Target, the arginine repressor from Francisellaceae: MSNQDIEYDLQQLILSKEFSSQNDMCNILYQLGYKVSQSKVNRLLKKVGAIKVKNSKGILVYKIPNEPAPPMITDNIGSLITSIKANEVMVTIETAPGSAQLIARVLDYNKKSFEIIGIVAGDDTLFISPSSIKNINKLQKNIENFLLSK

Starting design, a 92-residue minibinder: HLRPKPPDATAEELRQVTDEQGEPLYTPRELYIYATDSSTLEGIRRVAAGESVEDSRRAFSEVAQRYGMPREESDRRARRVVDWLAARKAAQ

Structure prediction before any mutation:
């Protein structure tokens, strides 16, 4: 199933090589066994969020933009945090006013390595849903070590 | 997904960047996020460096405004965040 997913293969092509032409992408997808028109490739490019940007040689090439890089973790970001607590099912973090979404973006960038399935942030509070409640205290400690280490 | 912020770009410059269909690359929401994140990081740096509350507020607000936040909102947020940071530092 995933090897027949043209969207995935297109994403991998754009990540692996610089393309300036949709026709060149069509030709490679054809060589991979897909029957696609240039109009279909154009729709797929929009769906995956691909854009044209200038590379170091000044040529417009297709890129898939990533999320903004999180702030440097070694900066005093922990100074925004007043508490990190857990109950049986989630971790709750309290922050400076207006800062919960910044902390959430930093954690979301690392979501897979912390075994977090979701984060909800308000103005000064965020809730973290773990992939498993069995390790909730370990999750809390890992988040503390990540956000509060100096 | 939020897009990487180009180095040394202002909000005005970012608003002018378009995709191949002529649509803006960075949404107002993304620009607001850049404004709030960048100004907050500046406030942290200034307070940690021991700058006065007034200087830290000014630096915070100038960064937010550079990324397009209106002055009144930028100043309000500076007071909320910088004053909190300064009070917390004084209590430690």
């Amino acid at each position: 199933m995933s090897n027949q997913d043209i969207e995935y293969d297109l994403q991998q092509l754009i990540l692996s090589k610089e393309f300036s032409s949709q026709n060149d992408m069509c030709n490679i997808l054809y060589q991979l066994g897909y029957k696609v028109s240039q109009s279909k490739v154009n729709r797929l490019l929009k769906k995956v969020g691909a854009i044209k940007v200038k590379n170091s040689k000044g040529i417009l090439v297709y890129k898939i933009p990533n999320e903004p890089a999180p702030p440097m973790i070694t900066d005093n970001i922990g100074s925004l945090i007043t508490s990190i607590k857990a109950n049986e099912v989630m971790v709750t973090i309290e922050t400076a006013p207006g800062s919960a979404q910044l902390i959430a973006r930093v954690l979301d960038y690392n979501k897979k390595s912390f075994e977090i399935i979701g984060i909800v942030a308000g103005d000064d509070t965020l809730f973290i849903s773990p992939s498993s409640i069995k390790n909730i205290n370990k999750l809390q400690k890992n988040i503390e070590n990540f956000l509060l280490s100096k | 997904h939020l897009r990487p912020k180009p180095p040394d770009a202002t909000a005005e410059e970012l608003r002018q960047v378009t995709d191949e269909q002529g649509e803006p690359l960075y949404t107002p929401r993304e620009l607001y996020i850049y404004a709030t994140d960048s100004s907050t990081l500046e406030g942290i740096r200034r307070v940690a460096a021991g700058e006065s509350v007034e200087d830290s507020r000014r630096a915070f607000s100038e960064v937010a405004q550079r990324y397009g936040m209106p002055r009144e909102e930028s100043d309000r947020r500076a007071r909320r965040v910088v004053d909190w940071l300064a009070a917390r530092k004084a209590a430690q």

In the starting complex, the binder's second helix (Ile33, Asp37, Thr40, Leu41 and Ile44) lay against target Pro71, Asn76, Leu80, Leu102 and Arg105. From the fourth helix, Trp84 rested on target Leu80, Thr82, Ala96 and Pro97, Arg80 paired with target Asp123, and Arg88 hydrogen-bonded to the target backbone. The binder's N-terminal loop met a target loop at Pro65. All structures and effects on binding described here were computed, not measured.

## Round 1: position 4

The starting design served as the first lead, and the replacement was proline 4 to histidine. This loop proline had rested against target Pro65. When the histidine was modeled, the complex was strongly destabilized, and the lead was retained.

The variant could not be placed reliably on the target, so its contacts were unknown. The proline ring restricts the backbone and may have held the loop in a shape suited to binding.

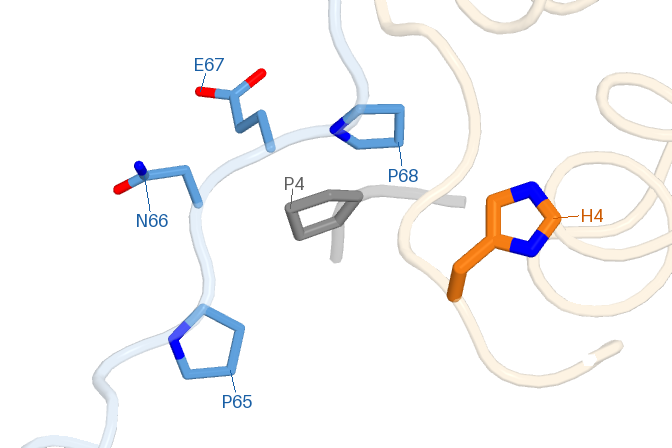
Proline 4 (gray) to histidine (orange), overlaid on the earlier pose, with target Pro65, Asn66, Glu67 and Pro68 (blue). Only one of the repeated predictions is pictured each time, with dashes for its possible hydrogen bonds; the discussion ignores those that don't recur across predictions.

## Round 2: position 37

The replacement was aspartate 37 to glycine, in the second helix. The aspartate had contacted target Leu102 and formed a salt bridge with target Arg105. Introducing glycine lowered the predicted affinity, and it was not kept.

No dependable pose emerged. Glycine offers neither charge nor side-chain packing and tends to weaken helices, any of which could have contributed.

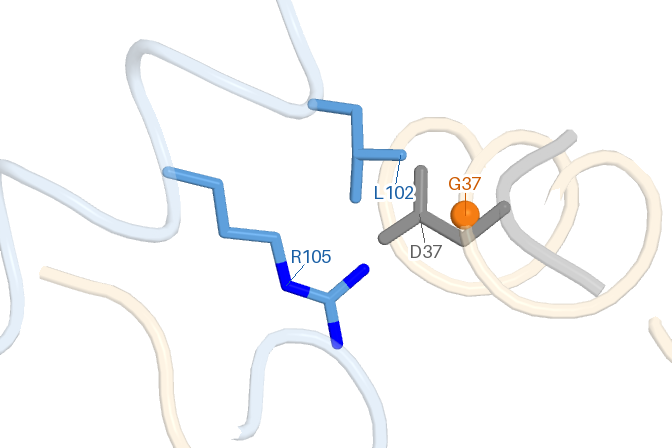
Aspartate 37 to glycine, with target Leu102 and Arg105.

## Round 3: position 81

This round changed valine 81 to leucine in the fourth helix, where the valine had only grazed target Pro97. The variant was predicted to bind better and became the current lead.

Leu81 lightly touched target Leu80, Ala96, Pro97 and Ser99, suggesting that the longer side chain better filled this mostly nonpolar patch. Elsewhere, binder Lys5 gained packing, a backbone hydrogen bond and a salt bridge with target Glu67, which may also have helped.

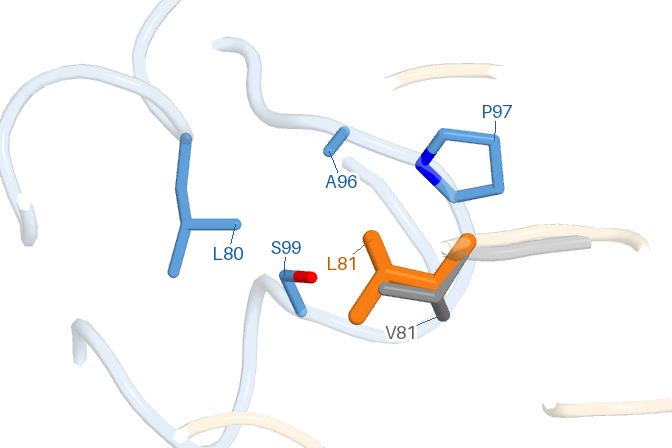
Valine 81 to leucine in the new pose, with target Leu80, Ala96, Pro97 and Ser99.

## Round 4: positions 7 and 48

Proline 7 to histidine was combined with alanine 48 to threonine. The loop proline had brushed target Ile64, Asn66 and Glu67, and the alanine, in the second helix, had just reached target Asn76. Computed affinity fell sharply, and neither replacement was carried forward.

Without a credible pose, contacts could not explain the loss. A loosened loop or a β-branched residue in the helix was each a plausible cause.

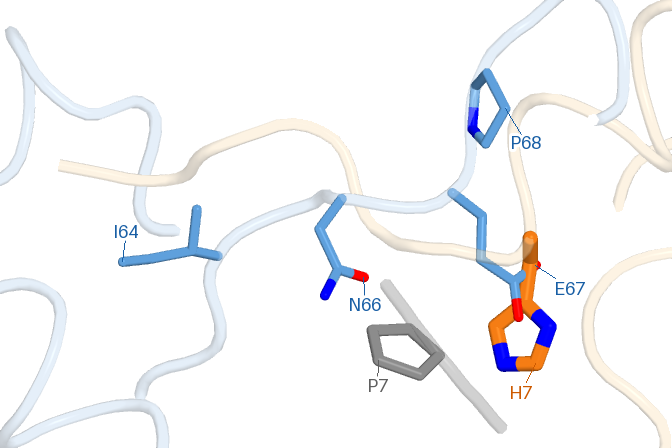
Proline 7 to histidine, overlaid on the earlier pose, with target Ile64, Asn66, Glu67 and Pro68.

## Round 5: positions 37 and 88

The replacements were aspartate 37 to asparagine and arginine 88 to methionine. In the current lead, the aspartate touched target Pro71 and Leu102 and paired with Arg105, while the arginine hydrogen-bonded to the target backbone at Ser79 and Ile81. The modeled complex was greatly destabilized, and the lead stood.

Asn37 contacted target Leu102 and hydrogen-bonded to its backbone but lacked the salt bridge, and Met88 found no lasting partner. A new salt bridge from binder Arg77 to target Asp123 apparently did not compensate. Either replacement, or both, could have been responsible.

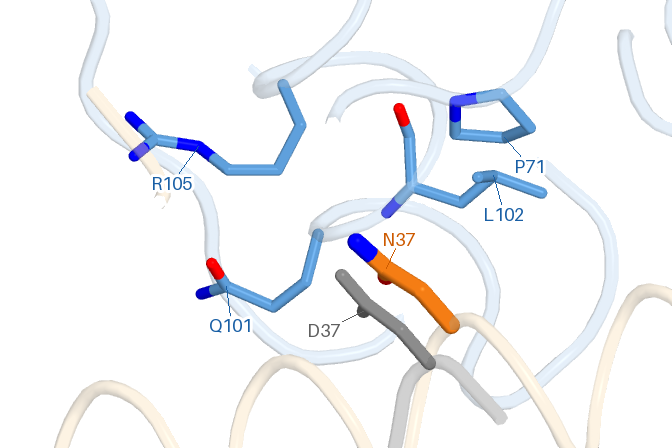
Aspartate 37 to asparagine, with target Pro71, Gln101, Leu102 and Arg105.

## Round 6: positions 20 and 41

Glutamate 20 to tryptophan was paired with leucine 41 to valine. The loop glutamate had formed a salt bridge with target Lys46, and the helical leucine had lain against target Pro71. Introducing both left predicted affinity about the same, so the lead was unchanged.

Trp20 hydrogen-bonded to target Asn42 and leaned on Leu45 and Lys46, while Val41 met target Met72 and Thr74. Binder Thr18 gained a backbone hydrogen bond with target Lys52, but binder Leu2, Pro4 and Lys5 lost interactions with target Ala69, Pro65 and Glu67, respectively. Gains and losses may have canceled.

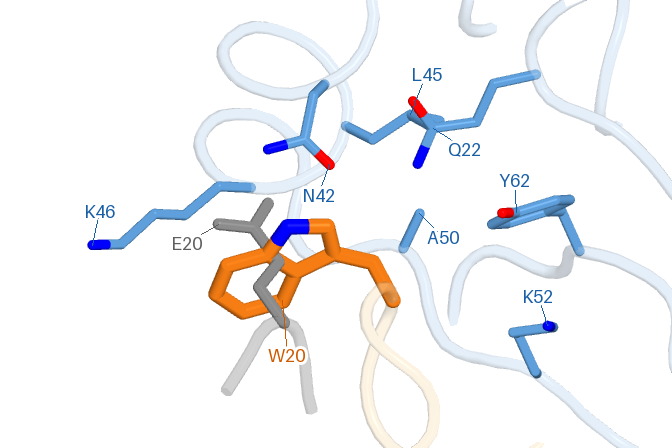
Glutamate 20 to tryptophan in the new pose, with target residues including Asn42, Leu45, Lys46 and Lys52.

## Round 7: positions 3 and 20

This round combined arginine 3 to tyrosine with glutamate 20 to phenylalanine, both in loops. The arginine had skimmed target Ala69, and the glutamate had paired with target Lys46. Predicted binding was roughly equivalent to that of the current lead, which was retained.

Tyr3 made no persistent contact. Phe20 lay against target Asn42 and Lys46 and formed a backbone hydrogen bond with Ala50. The binder's Thr18 bond and N-terminal losses from round 6 recurred, again suggesting an even trade.

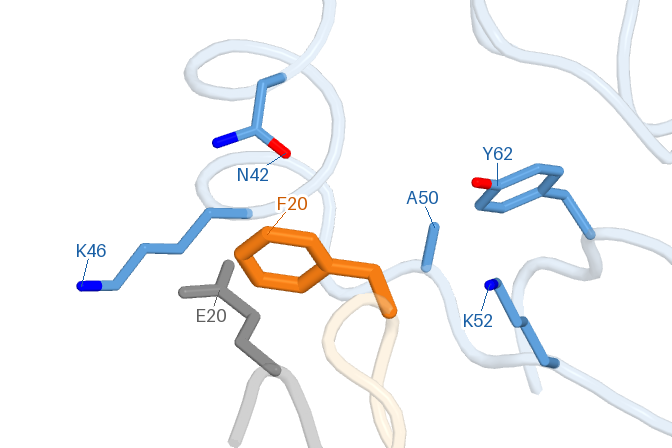
Glutamate 20 to phenylalanine in the new pose, with target residues including Asn42, Lys46 and Ala50.

## Round 8: position 6

The replacement was proline 6 to isoleucine. This loop proline had nestled against target Ile51, Lys63 and Pro65. Computed affinity dropped steeply, and the variant was set aside.

Ile6 had no stable contact, the binder shifted, and its Leu2, Pro4 and Lys5 lost interactions. Since isoleucine is also nonpolar, the proline's shape and rigidity probably mattered more than hydrophobicity.

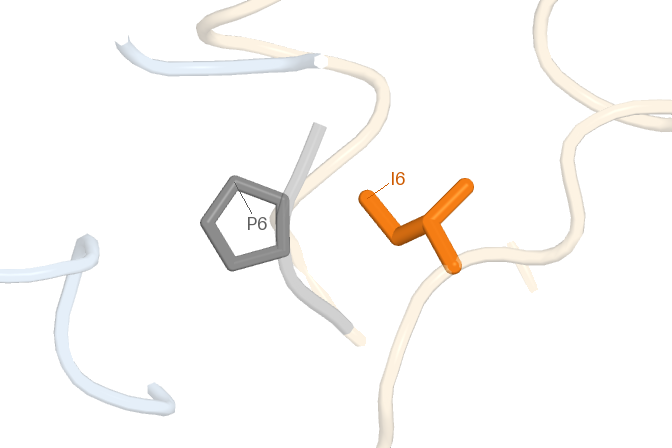
Proline 6 to isoleucine in the new pose, with no target residue near enough to be drawn.

## Round 9: positions 4 and 80

Proline 4 to tyrosine accompanied arginine 80 to tyrosine. The proline had contacted target Pro65, and the arginine had formed a salt bridge with target Asp123. When the pair was modeled, the complex was markedly destabilized, and both were dropped.

Tyr4 still touched target Pro65, while Tyr80 rested on target Pro97 without the salt bridge. Binder Leu2 parted from target Ala69, and binder Lys5 lost its packing and salt bridge with target Glu67. The cost could have come from a more flexible loop, the missing charge, or both.

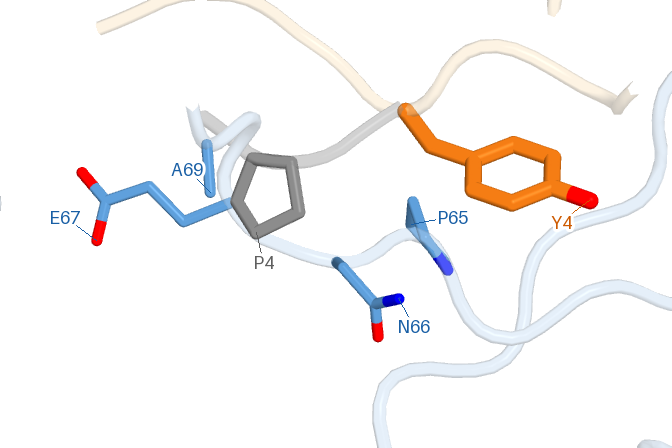
Proline 4 to tyrosine, with target Pro65, Asn66, Glu67 and Ala69.

## Round 10: positions 19 and 30

The replacements were aspartate 19 to phenylalanine, in a loop, and glutamate 30 to isoleucine, in the second helix. Neither acidic residue had engaged the target consistently. Introducing the pair raised the predicted affinity, and this variant became the current lead.

Phe19 settled on target Ile51, and Ile30 on target Pro68. The pose changed: the N-terminal interactions lost in round 6 disappeared here too, but binder Leu2 reached target Leu15, and binder Arg3 met target Ala69 and Tyr109. Covering more nonpolar surface probably helped, although neither replacement could be credited alone.

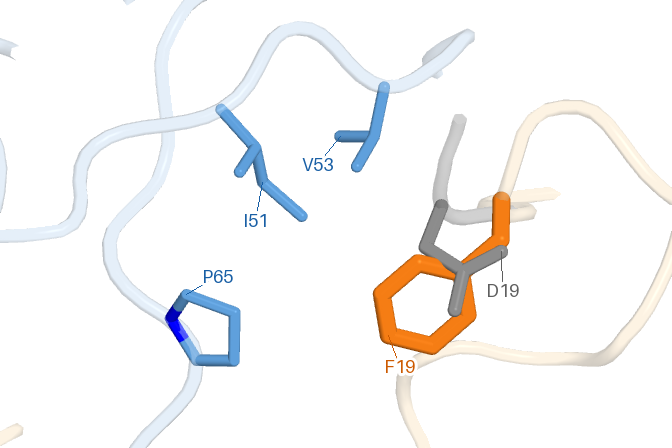
Aspartate 19 to phenylalanine in the new pose, with target Ile51, Val53 and Pro65.

## Round 11: positions 29 and 37

Arginine 29 to tyrosine and aspartate 37 to glutamate were made together in the second helix. The arginine had formed a salt bridge with target Glu67, and the aspartate had paired with target Arg105 while touching Pro71 and Leu102. Predicted binding was better than that of the current lead, and both were carried forward.

Tyr29 only grazed target Glu67. Glu37 preserved the aspartate's interactions and added packing against target Arg105, plausibly through its extra methylene group. Binder Leu2 gained contact with target Tyr8 and Gln12, while binder Arg3 came near the like-charged target Arg105, a possible liability.

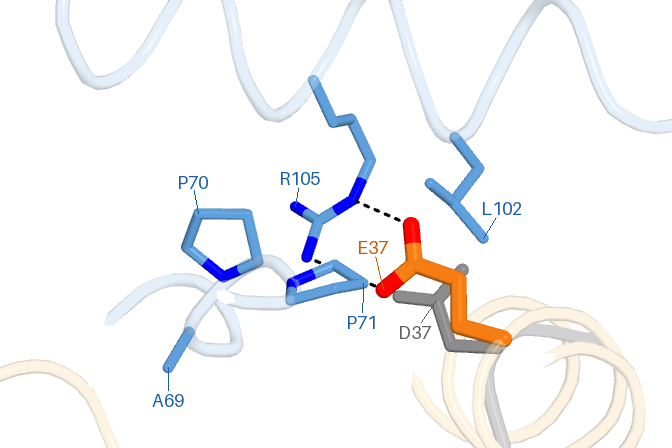
Aspartate 37 to glutamate, with target Ala69, Pro70, Pro71, Leu102 and Arg105.

## Round 12: position 44

This round changed isoleucine 44 to alanine in the second helix. The isoleucine had sat against target Asn76 and Leu80. Computed affinity went down, and the lead was kept.

Ala44 made only glancing contact with target Asn76, Ser79 and Leu80. The binder moved, its Leu41 reaching target Leu102 while its Leu2 lost interactions with target Tyr8, Leu15 and Asn66. A methyl group was probably too small to fill the vacated space.

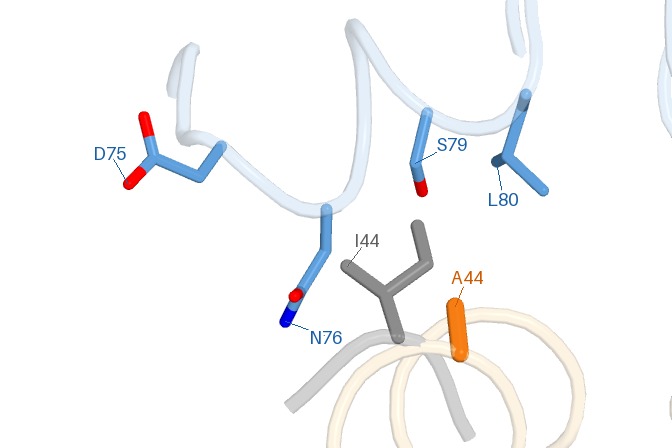
Isoleucine 44 to alanine, with target Asp75, Asn76, Ser79 and Leu80.

## Round 13: position 4

The replacement was proline 4 to lysine. In the current lead, this proline lay against target Asn66 and Pro68 and shared a backbone hydrogen bond with Ala69. With lysine, the modeled complex was destabilized, so proline stayed.

Lys4 merely brushed target Glu67, the pose moved, and binder Leu2 left target Tyr8, Gln11 and Gln12. As with the histidine and tyrosine variants, the result was consistent with proline organizing the N-terminal loop.

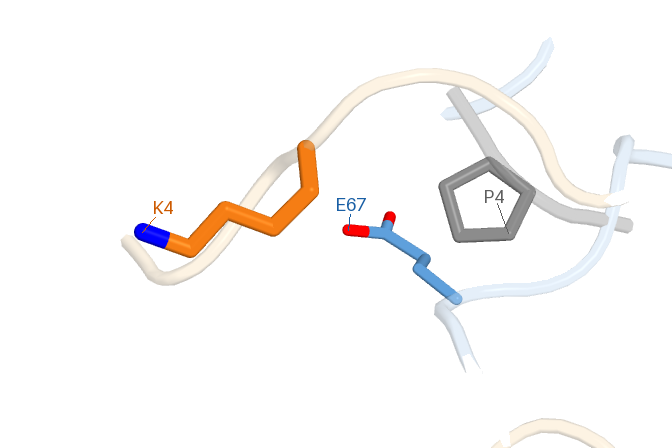
Proline 4 to lysine in the new pose, with target Glu67.

## Round 14: position 13

This round changed glutamate 13 to leucine in the first helix, where the glutamate had lightly touched target Ser56. Introducing leucine reduced the predicted affinity, and it was not adopted.

Leu13 had no regular partner. In a shifted pose, binder Ile30 gained contact with target Glu67, but binder Leu2 again left target Tyr8, Gln11 and Gln12. The sparse contacts at position 13 did not explain this rearrangement.

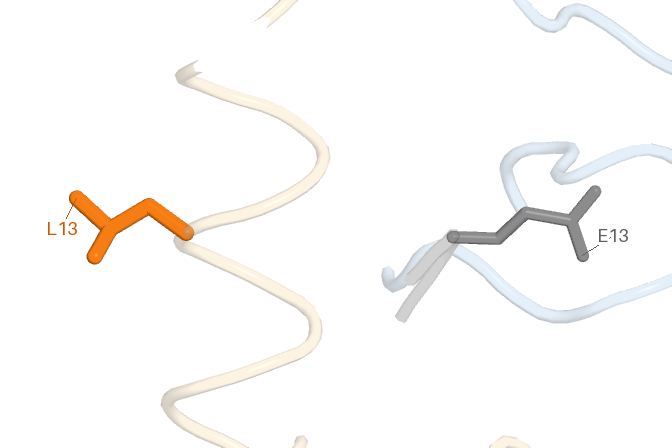
Glutamate 13 to leucine in the new pose, with no target residue within drawing range.

## Round 15: position 37

Changing glutamate 37 to aspartate restored the starting residue while leaving binder Tyr29 in place. The glutamate had contacted target Pro71, Leu102 and Arg105, forming a salt bridge with the last. Predicted binding was worse than that of the current lead, which kept its glutamate.

Asp37 held the salt bridge but no longer packed against target Arg105, and binder Leu2 lost interactions with target Gln12, Leu15 and Asn66. This comparison isolated a contribution from Glu37 and suggested that reach mattered as well as charge.

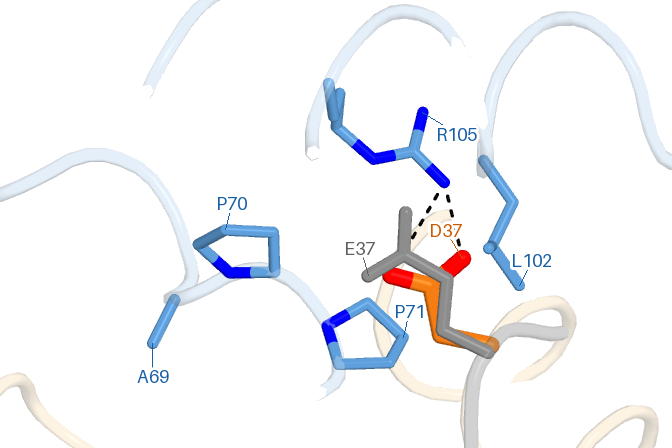
Glutamate 37 to aspartate, with target Ala69, Pro70, Pro71, Leu102 and Arg105.

## Round 16: position 17

The replacement was valine 17 to asparagine, at a loop position that had touched target Asn55. Computed affinity was essentially flat, and the lead was retained.

Asn17 made no sustained contact, the binder shifted, and its Leu2 separated from target Tyr8, Gln11 and Gln12. These losses did not account for the neutral result, and they cautioned against attributing earlier declines to Leu2 alone.

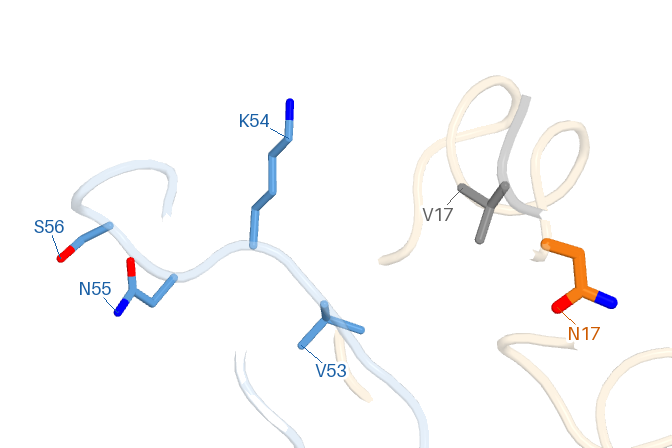
Valine 17 to asparagine, with target Val53, Lys54, Asn55 and Ser56.

## Final design and target preferences

The round 11 variant ranked highest, with a confidently modeled interface and far better predicted binding than the start. It carried aspartate 19 to phenylalanine, arginine 29 to tyrosine, glutamate 30 to isoleucine, aspartate 37 to glutamate and valine 81 to leucine.

Final sequence: HLRPKPPDATAEELRQVTFEQGEPLYTPYILYIYATESSTLEGIRRVAAGESVEDSRRAFSEVAQRYGMPREESDRRARRLVDWLAARKAAQ

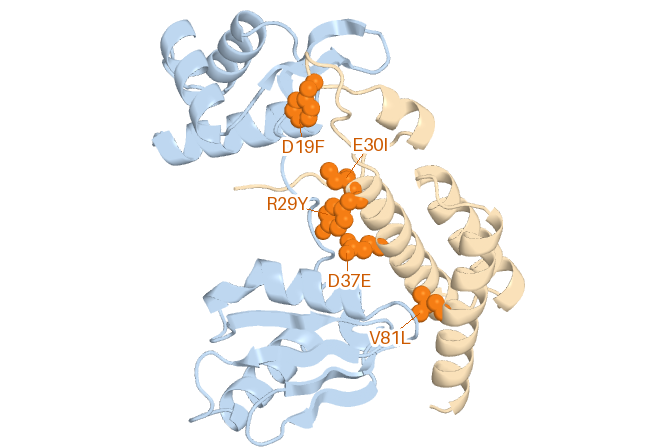
The whole final complex, with the target in pale blue, the binder in pale orange and side chains that differ from the start as orange spheres.

The predictions favored a binder that covered the target's nonpolar surface at Leu80, Ala96, Pro97 and Leu102. There, isoleucine outperformed alanine at binder position 44 and leucine outperformed valine at 81, while Thr40 and Trp84 supplied packing but were never varied. Position 37 did best with a long acidic side chain facing target Arg105. Nonpolar residues at binder positions 19 and 30, against target Ile51, Val53 and Pro68, were favored as a pair. Binder Arg80 and Arg88 provided polar links to target Asp123 and the target backbone, although each was replaced only alongside another residue.

The predictions disfavored shortening or neutralizing binder residue 37, shrinking residue 44, placing leucine at 13, and replacing the loop prolines at 4, 6 and possibly 7. Variants with an aromatic residue at 20 brought no net gain. Overall, the models favored a proline-stiffened N-terminal loop, well-filled nonpolar patches, and opposite charges within reach of target Arg105 and Asp123.